The target is a C40 family peptidase from Collinsella: QPQTPSQPEAPSKPSKPSTPDYGSDSGNAPSSVVDIALAQVGKEYVYGTAGPNTFDCSGLVSYSYAQVGYSITHWSQGQFNLVQSKGHLVRSTSSLKPGDLVFWGYSATSIYHVGIYIGGGRYVHASMPGVGVVTATLNTGSSTYMGGGSPV

The starting design is a minibinder of 77 residues: MNKKEKKVVETTKKALKEKKNKKILKKIKKTKDPKKKGKIETELSLQIMKEYGITSSPENHNYPIVMSIVQEAAAAQ

Structure prediction before any mutation:
Amino acid sequence: QPQTPSQPEAPSKPSKPSTPDYGSDSGNAPSSVVDIALAQVGKEYVYGTAGPNTFDCSGLVSYSYAQVGYSITHWSQGQFNLVQSKGHLVRSTSSLKPGDLVFWGYSATSIYHVGIYIGGGRYVHASMPGVGVVTATLNTGSSTYMGGGSPV
Amino acid sequence: MNKKEKKVVETTKKALKEKKNKKILKKIKKTKDPKKKGKIETELSLQIMKEYGITSSPENHNYPIVMSIVQEAAAAQ
């Protein structure tokens, strides 16, 4: 079970979402979640942090969505629960859209990792100490992959 | 869970039964400051990975697996 310390949502960003649907073909807007998450590539992984200087896995998600006006819990299980509660959870890669979250765990109640899908079969995530924020190839055939979807 | 992931789980659980690591788990449980607790958890997780040859890469998620088991074990102390 991820045990991230609670962090306040980053200030200075819009307080309200203007568009809840990220849309499959809306992409490439300059302030999109994907653009924000990719801008963090190269920054360090520090457990319990959510930016702007360091991140853990769910902190990258929380930070990136906060920049576009969505308040999302700094907890990977909570993020999974949100995607699921909205009816957005899918298993197939062809159903994922840029900005969707992608999850790993032992079960739907034991999520331990999350990233942000960026299209083209790839995602961005805060990987681990010493590696930091990087992109990677999504392997949906992994036995610990738990699916993905939009948290909004 | 595939064989590699099962082996990481089993190896981590075995490592946490060692006296030196049980002492650290008790320290984690007693630590009230979440930042200090997370630092000790992280250090133990990385030490286990190094000691037992558990590798990591951007595509494998062995660190989160080890970390989750450390956290669960500390909570059970």
């Amino acid at each position: 079970q991820p045990q991230t310390p609670s962090q306040p949502e980053a200030p200075s960003k819009p307080s309200k979402p203007s568009t809840p649907d990220y849309g499959s073909d809306s992409g490439n807007a300059p302030s999109s979640v994907v653009d924000i998450a990719l801008a963090q590539v190269g920054k360090e992984y520090v457990y319990g942090t959510a930016g702007p200087n360091t991140f853990d896995c769910s902190g990258l998600v929380s930070y990136s969505y906060a920049q576009v006006g969505y308040s999302i819990t700094h907890w990977s299980q909570g993020q999974f629960n949100l995607v699921q509660s909205k009816g957005h959870l899918v298993r197939s890669t062809s159903s994922l859209k840029p900005g969707d979250l992608v999850f790993w765990g032992y079960s739907a109640t034991s999520i331990y990792h999350v990233g942000i899908y960026i299209g083209g079969g790839r995602y961005v995530h805060a990987s681990m100490p010493g590696v930091g924020v990087v992109t990677a190839t999504l392997n949906t055939g992994s036995s610990t992959y738990m699916g993905g979807g939009s948290p909004v | 869970m595939n064989k590699k992931e099962k082996k990481v789980v089993e190896t981590t659980k075995k490592a946490l039964k060692e006296k030196k690591n049980k002492k650290i788990l008790k320290k984690i449980k007693k630590t009230k400051d979440p930042k200090k607790k997370g630092k000790i958890e992280t250090e133990l997780s990385l030490q286990i990975m190094k000691e037992y040859g558990i590798t990591s890469s951007p595509e494998n998620h062995n660190y989160p697996i080890v970390m989750s088991i450390v956290q669960e074990a500390a909570a059970a102390q």

The site combines strands bearing target W104, Y106, Y112, H113 and Y123 with loops bearing Y45, Y47, M128, P129, S143 and T144. The binder lays its fourth helix across the aromatic residues, brings its third helix against target P129, and reaches target Y106, S143 and T144 with its N-terminal end. All structures here, and every gain, loss or unchanged result, are computed estimates rather than measurements.

Round 1 tests E59M in the binder loop before helix 4, where the glutamate only grazes target T137. The change is predicted to diminish binding. Methionine makes equally light contact with target N139, so it may give up a well-solvated charge for little new packing.

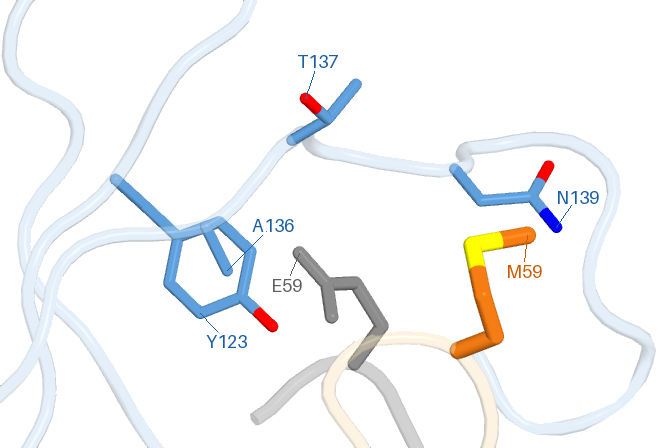
E59M is shown with target Y123, A136, T137 and N139, with the old side chain gray, the new one orange and target residues blue. The close-ups each come from a single predicted structure, whose polar contacts are dashed; a bond that most other predictions lack is treated as absent in the text.

Round 2 makes Y63P in helix 4, replacing a tyrosine that rests against target Y45, M128 and P129. The result is a large predicted loss, and the variant cannot be placed reliably on the target. Proline removes the aromatic ring and restricts the backbone, and either effect could contribute.

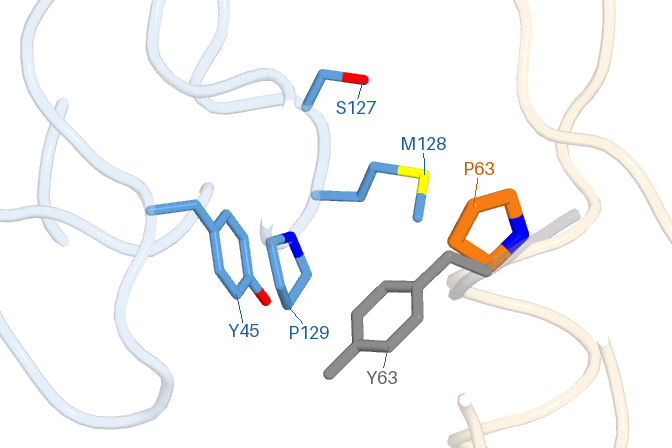
Y63P is laid onto the earlier design's pose beside target Y45, S127, M128 and P129.

In round 3, E59L replaces the loop glutamate that brushes target T137. It scores below the starting design. Leucine does pack against target N139, but a hydrophobic contact with a polar residue apparently does not repay the loss of glutamate.

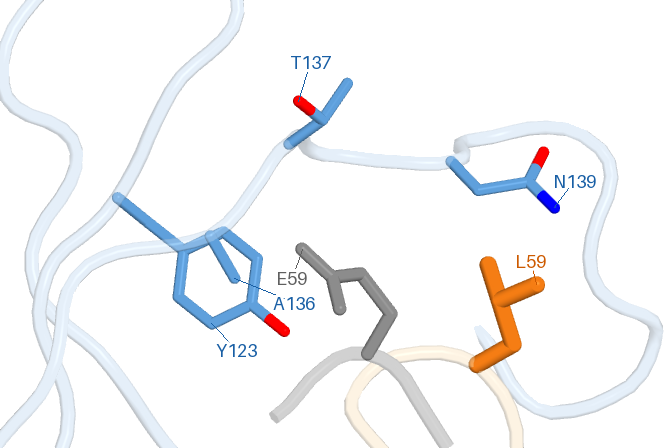
E59L appears with target Y123, A136, T137 and N139.

Round 4 tries E59I, putting a beta-branched side chain at the same light contact with target T137. This is predicted to destabilize the complex. The binder shifts its pose, and isoleucine only skims target N139, S142 and T144, suggesting that it finds no pocket to fill.

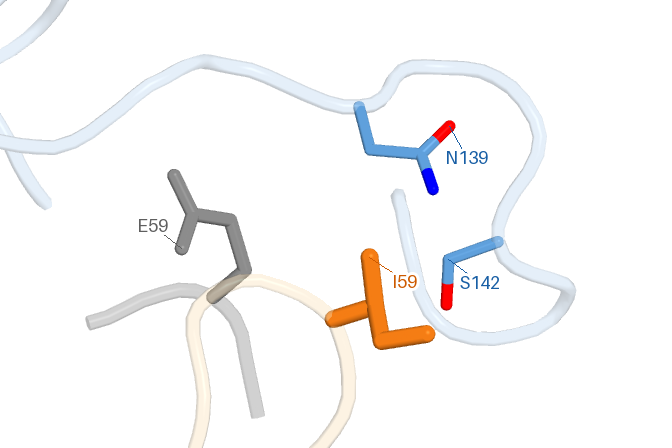
E59I is shown near target N139 and S142, with the old binder laid onto the new pose.

Round 5, Y63N, exchanges the ring lying against target Y45, M128 and P129 for a small amide. The variant ranks far worse, with no dependable bound arrangement. Asparagine lacks proline's backbone constraint, which points to the missing ring as the shared problem.

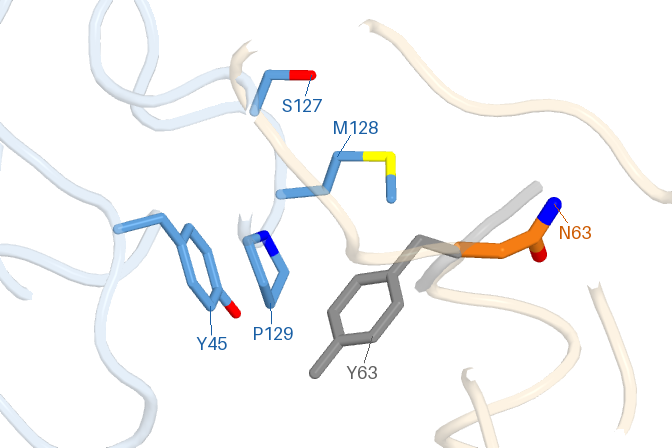
Y63N is overlaid on the earlier design's pose with target Y45, S127, M128 and P129.

Round 6 uses E59Q to remove the charge next to target T137 while keeping roughly the same shape. A predicted loss follows. Glutamine lightly touches target A136 and T137, and binder E5 loses its hydrogen bond to target S143. All four neutral replacements fall short, so the negative charge may matter, although no salt bridge is seen.

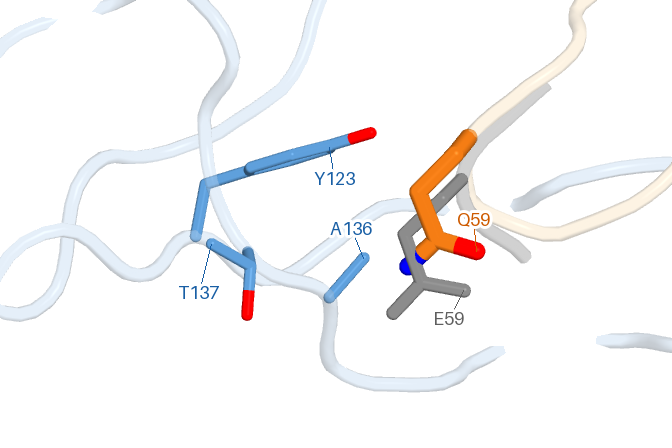
E59Q is drawn beside target Y123, A136 and T137.

Round 7 makes S45A in helix 3, at a serine with no persistent target contact. It ranks worse than the starting design. Alanine also stays clear of the target, so the contacts do not explain the result.

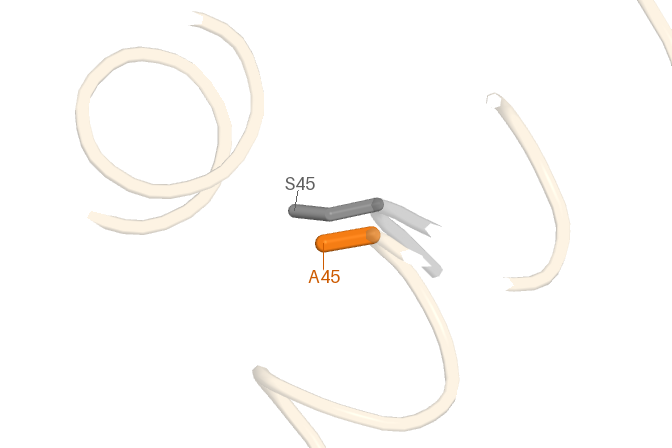
S45A is shown with no target residue close enough to draw.

Round 8 tests T42L, also in helix 3, where threonine just reaches target Y47 and P129. The change is predicted to diminish binding sharply, and no trustworthy pose emerges. The larger leucine may crowd these two target loops.

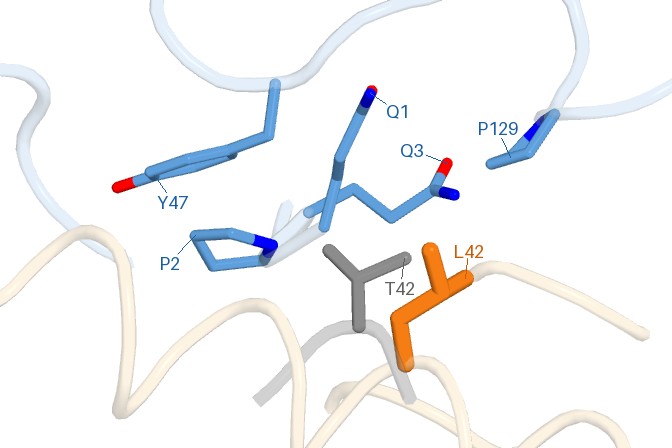
T42L appears with target Y47 and P129, along with Q1, P2 and Q3.

In round 9, Y63Q puts a longer amide in place of the tyrosine that meets target Y45, M128 and P129. It scores far below the starting design, and its placement is uncertain. Glutamine reaches farther than asparagine but presumably cannot replace a broad aromatic face either.

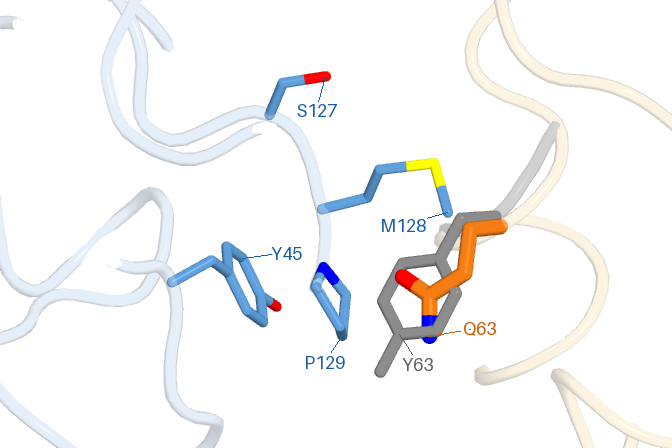
Y63Q is laid onto the earlier design's pose next to target Y45, S127, M128 and P129.

Round 10, L46F, enlarges the helix 3 leucine that sits against target P129. The predicted loss is large, again without a reliable pose. A rigid phenyl ring may be too bulky here, which would fit with T42L in suggesting little spare room between helix 3 and the target.

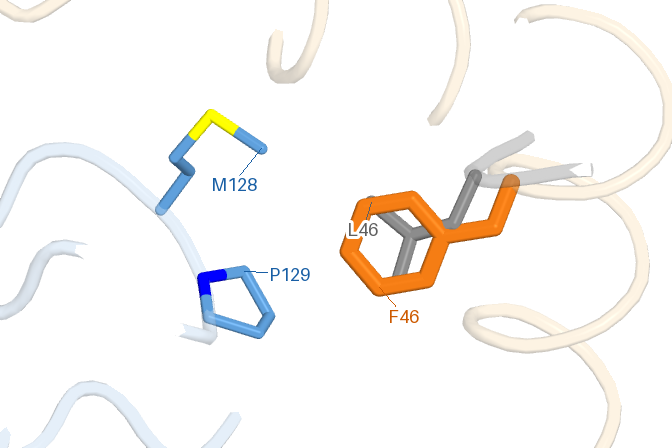
L46F is shown with target M128 and P129.

Round 11 makes N2L near the binder's N terminus, where the asparagine's backbone hydrogen-bonds to target S143. The variant ranks worse. Leucine keeps that bond, so the contacts offer no clear cause, though a polar side chain may better suit the approach to helix 1.

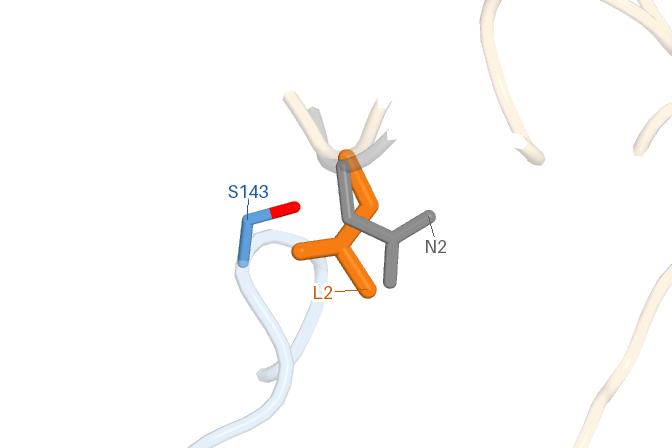
N2L is drawn next to target S143.

Round 12 tests K29Y in helix 2, at a lysine with no lasting contact with the target. The change is predicted to boost binding and is carried forward in the current lead. Tyrosine does not engage the target either, and binder E5 loses its hydrogen bond to target S143. These contacts do not account for the gain; an indirect effect on the binder's fold is possible.

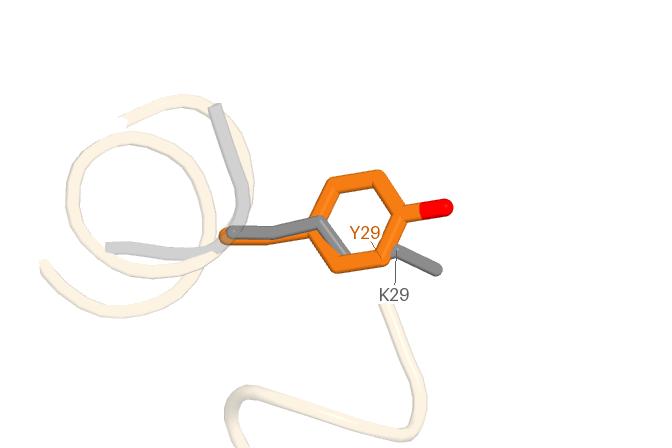
K29Y is shown without target residues, since none lies close enough.

Round 13 adds M1K to the current lead, in which the methionine packs against target Y106 and T144 and hydrogen-bonds through its backbone to target S143. This is predicted to destabilize the complex. Lysine merely brushes target S143, and binder S68 loses its hydrogen bond to target Y106, although binder V9 gains packing on that ring. A charged side chain seems a poor substitute for methionine's nonpolar surface.

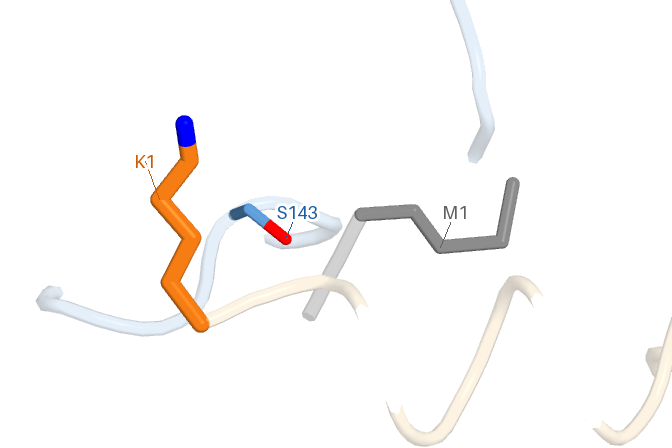
M1K is shown by target S143, with the old binder laid onto the new pose.

Round 14, I65V, trims one carbon from the helix 4 isoleucine that leans on target Y112. It scores below the current lead. Valine still meets Y112, and binder E5 regains its bond to target S143. However, the backbone hydrogen bonds from binder M1 to target S143 and from binder P58 to target H125 disappear, as does the packing of binder E59 on target A136. The extra carbon may help seat the binder so that these other contacts can form.

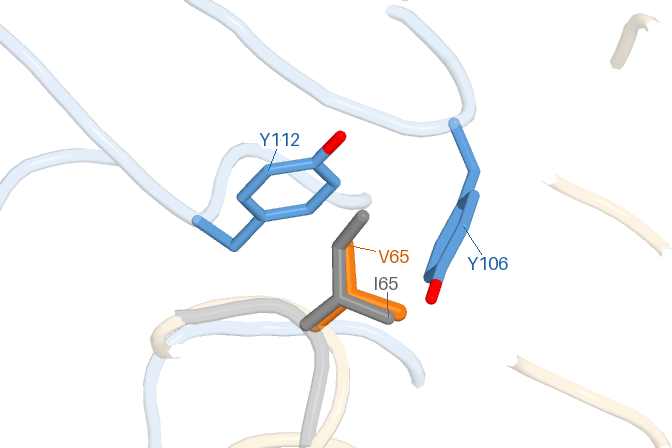
I65V appears with target Y106 and Y112.

Round 15 makes Y63F, removing the hydroxyl from the ring that contacts target Y45, M128 and P129. The result is a predicted gain, and the current lead becomes K29Y/Y63F. Phenylalanine keeps all three contacts. Taken with the proline, asparagine and glutamine variants, this suggests that the ring does the work, while the hydroxyl may be costly to shield from water on a largely nonpolar patch.

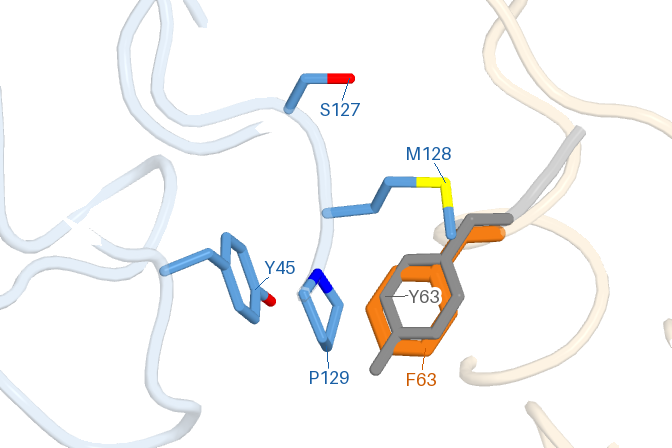
Y63F is drawn with target Y45, S127, M128 and P129.

Round 16 tries M1F at the methionine that touches target Y106 and T144 and makes a backbone hydrogen bond to target S143. It ranks worse than the current lead. Phenylalanine keeps the packing but loses that bond, while binder N2 gains a backbone hydrogen bond to target S143 and binder E5 bonds to target T144. Since lysine also falls short, the position may favor a side chain that is both nonpolar and flexible.

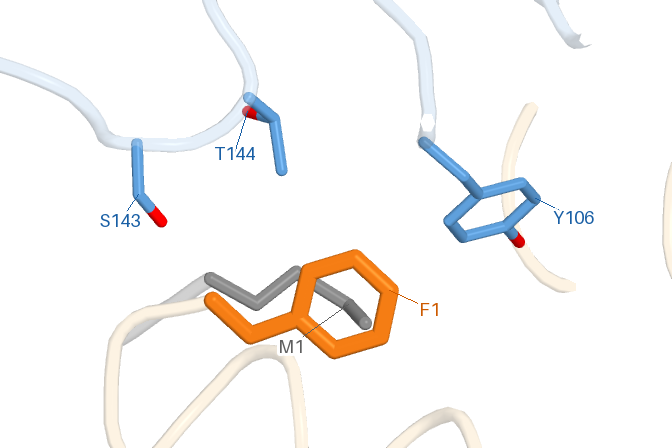
M1F is shown beside target Y106, S143 and T144.

Round 17 makes I40L in helix 3, where isoleucine has no sustained target contact. Predicted binding is essentially unchanged, and the current lead stays as it is. Leucine likewise remains off the interface and probably fills a similar role within the binder.

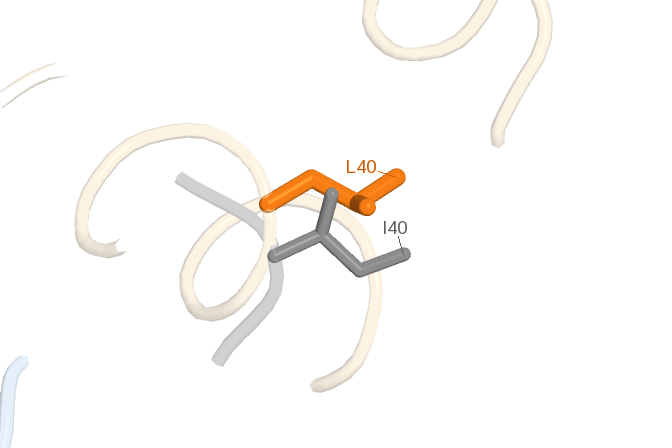
I40L is shown with no target residue near enough to include.

The best design overall is K29Y/Y63F, which ranks far better than the start and has a confidently predicted interface: MNKKEKKVVETTKKALKEKKNKKILKKIYKTKDPKKKGKIETELSLQIMKEYGITSSPENHNFPIVMSIVQEAAAAQ

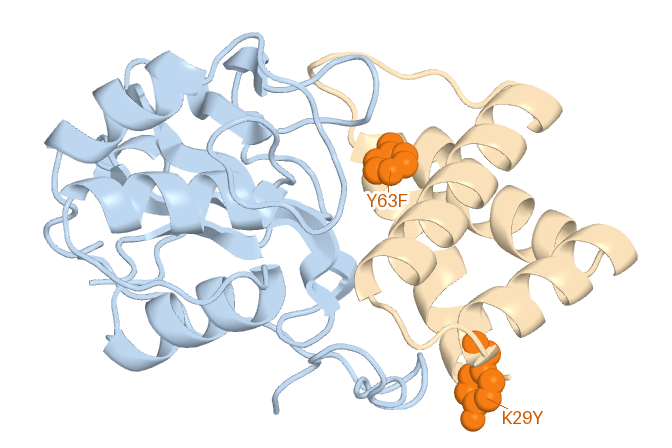
The whole final complex is shown with the target pale blue, the binder pale orange and the side chains changed by K29Y/Y63F as orange spheres.

The predictions favor an interface built around binder helix 4. The clearest preference is for an aromatic ring at position 63 against target Y45, M128 and P129, with phenylalanine ahead of tyrosine. Isoleucine is preferred to valine at 65, against target Y112. In the final model, binder H61 packs against target W104 and H113 and hydrogen-bonds to Y123, while binder P64 rests on target Y112 and H113. Binder M67 packs on target Y47, binder Q71 hydrogen-bonds to the same residue, and binder S68 bonds to target Y106. These five binder positions are not varied, so their best side chains remain unknown.

Around that helix, the predictions favor a flexible, nonpolar methionine at binder position 1 against target Y106 and T144, modest bulk at T42 and L46 near target P129, and glutamate at 59. They also prefer asparagine at 2, serine at 45 and tyrosine at 29, for reasons the contacts leave open. They weigh most heavily against removing the ring at 63 or enlarging 42 or 46, and less severely against neutral replacements at 59, a shorter side chain at 65, and lysine or phenylalanine at 1.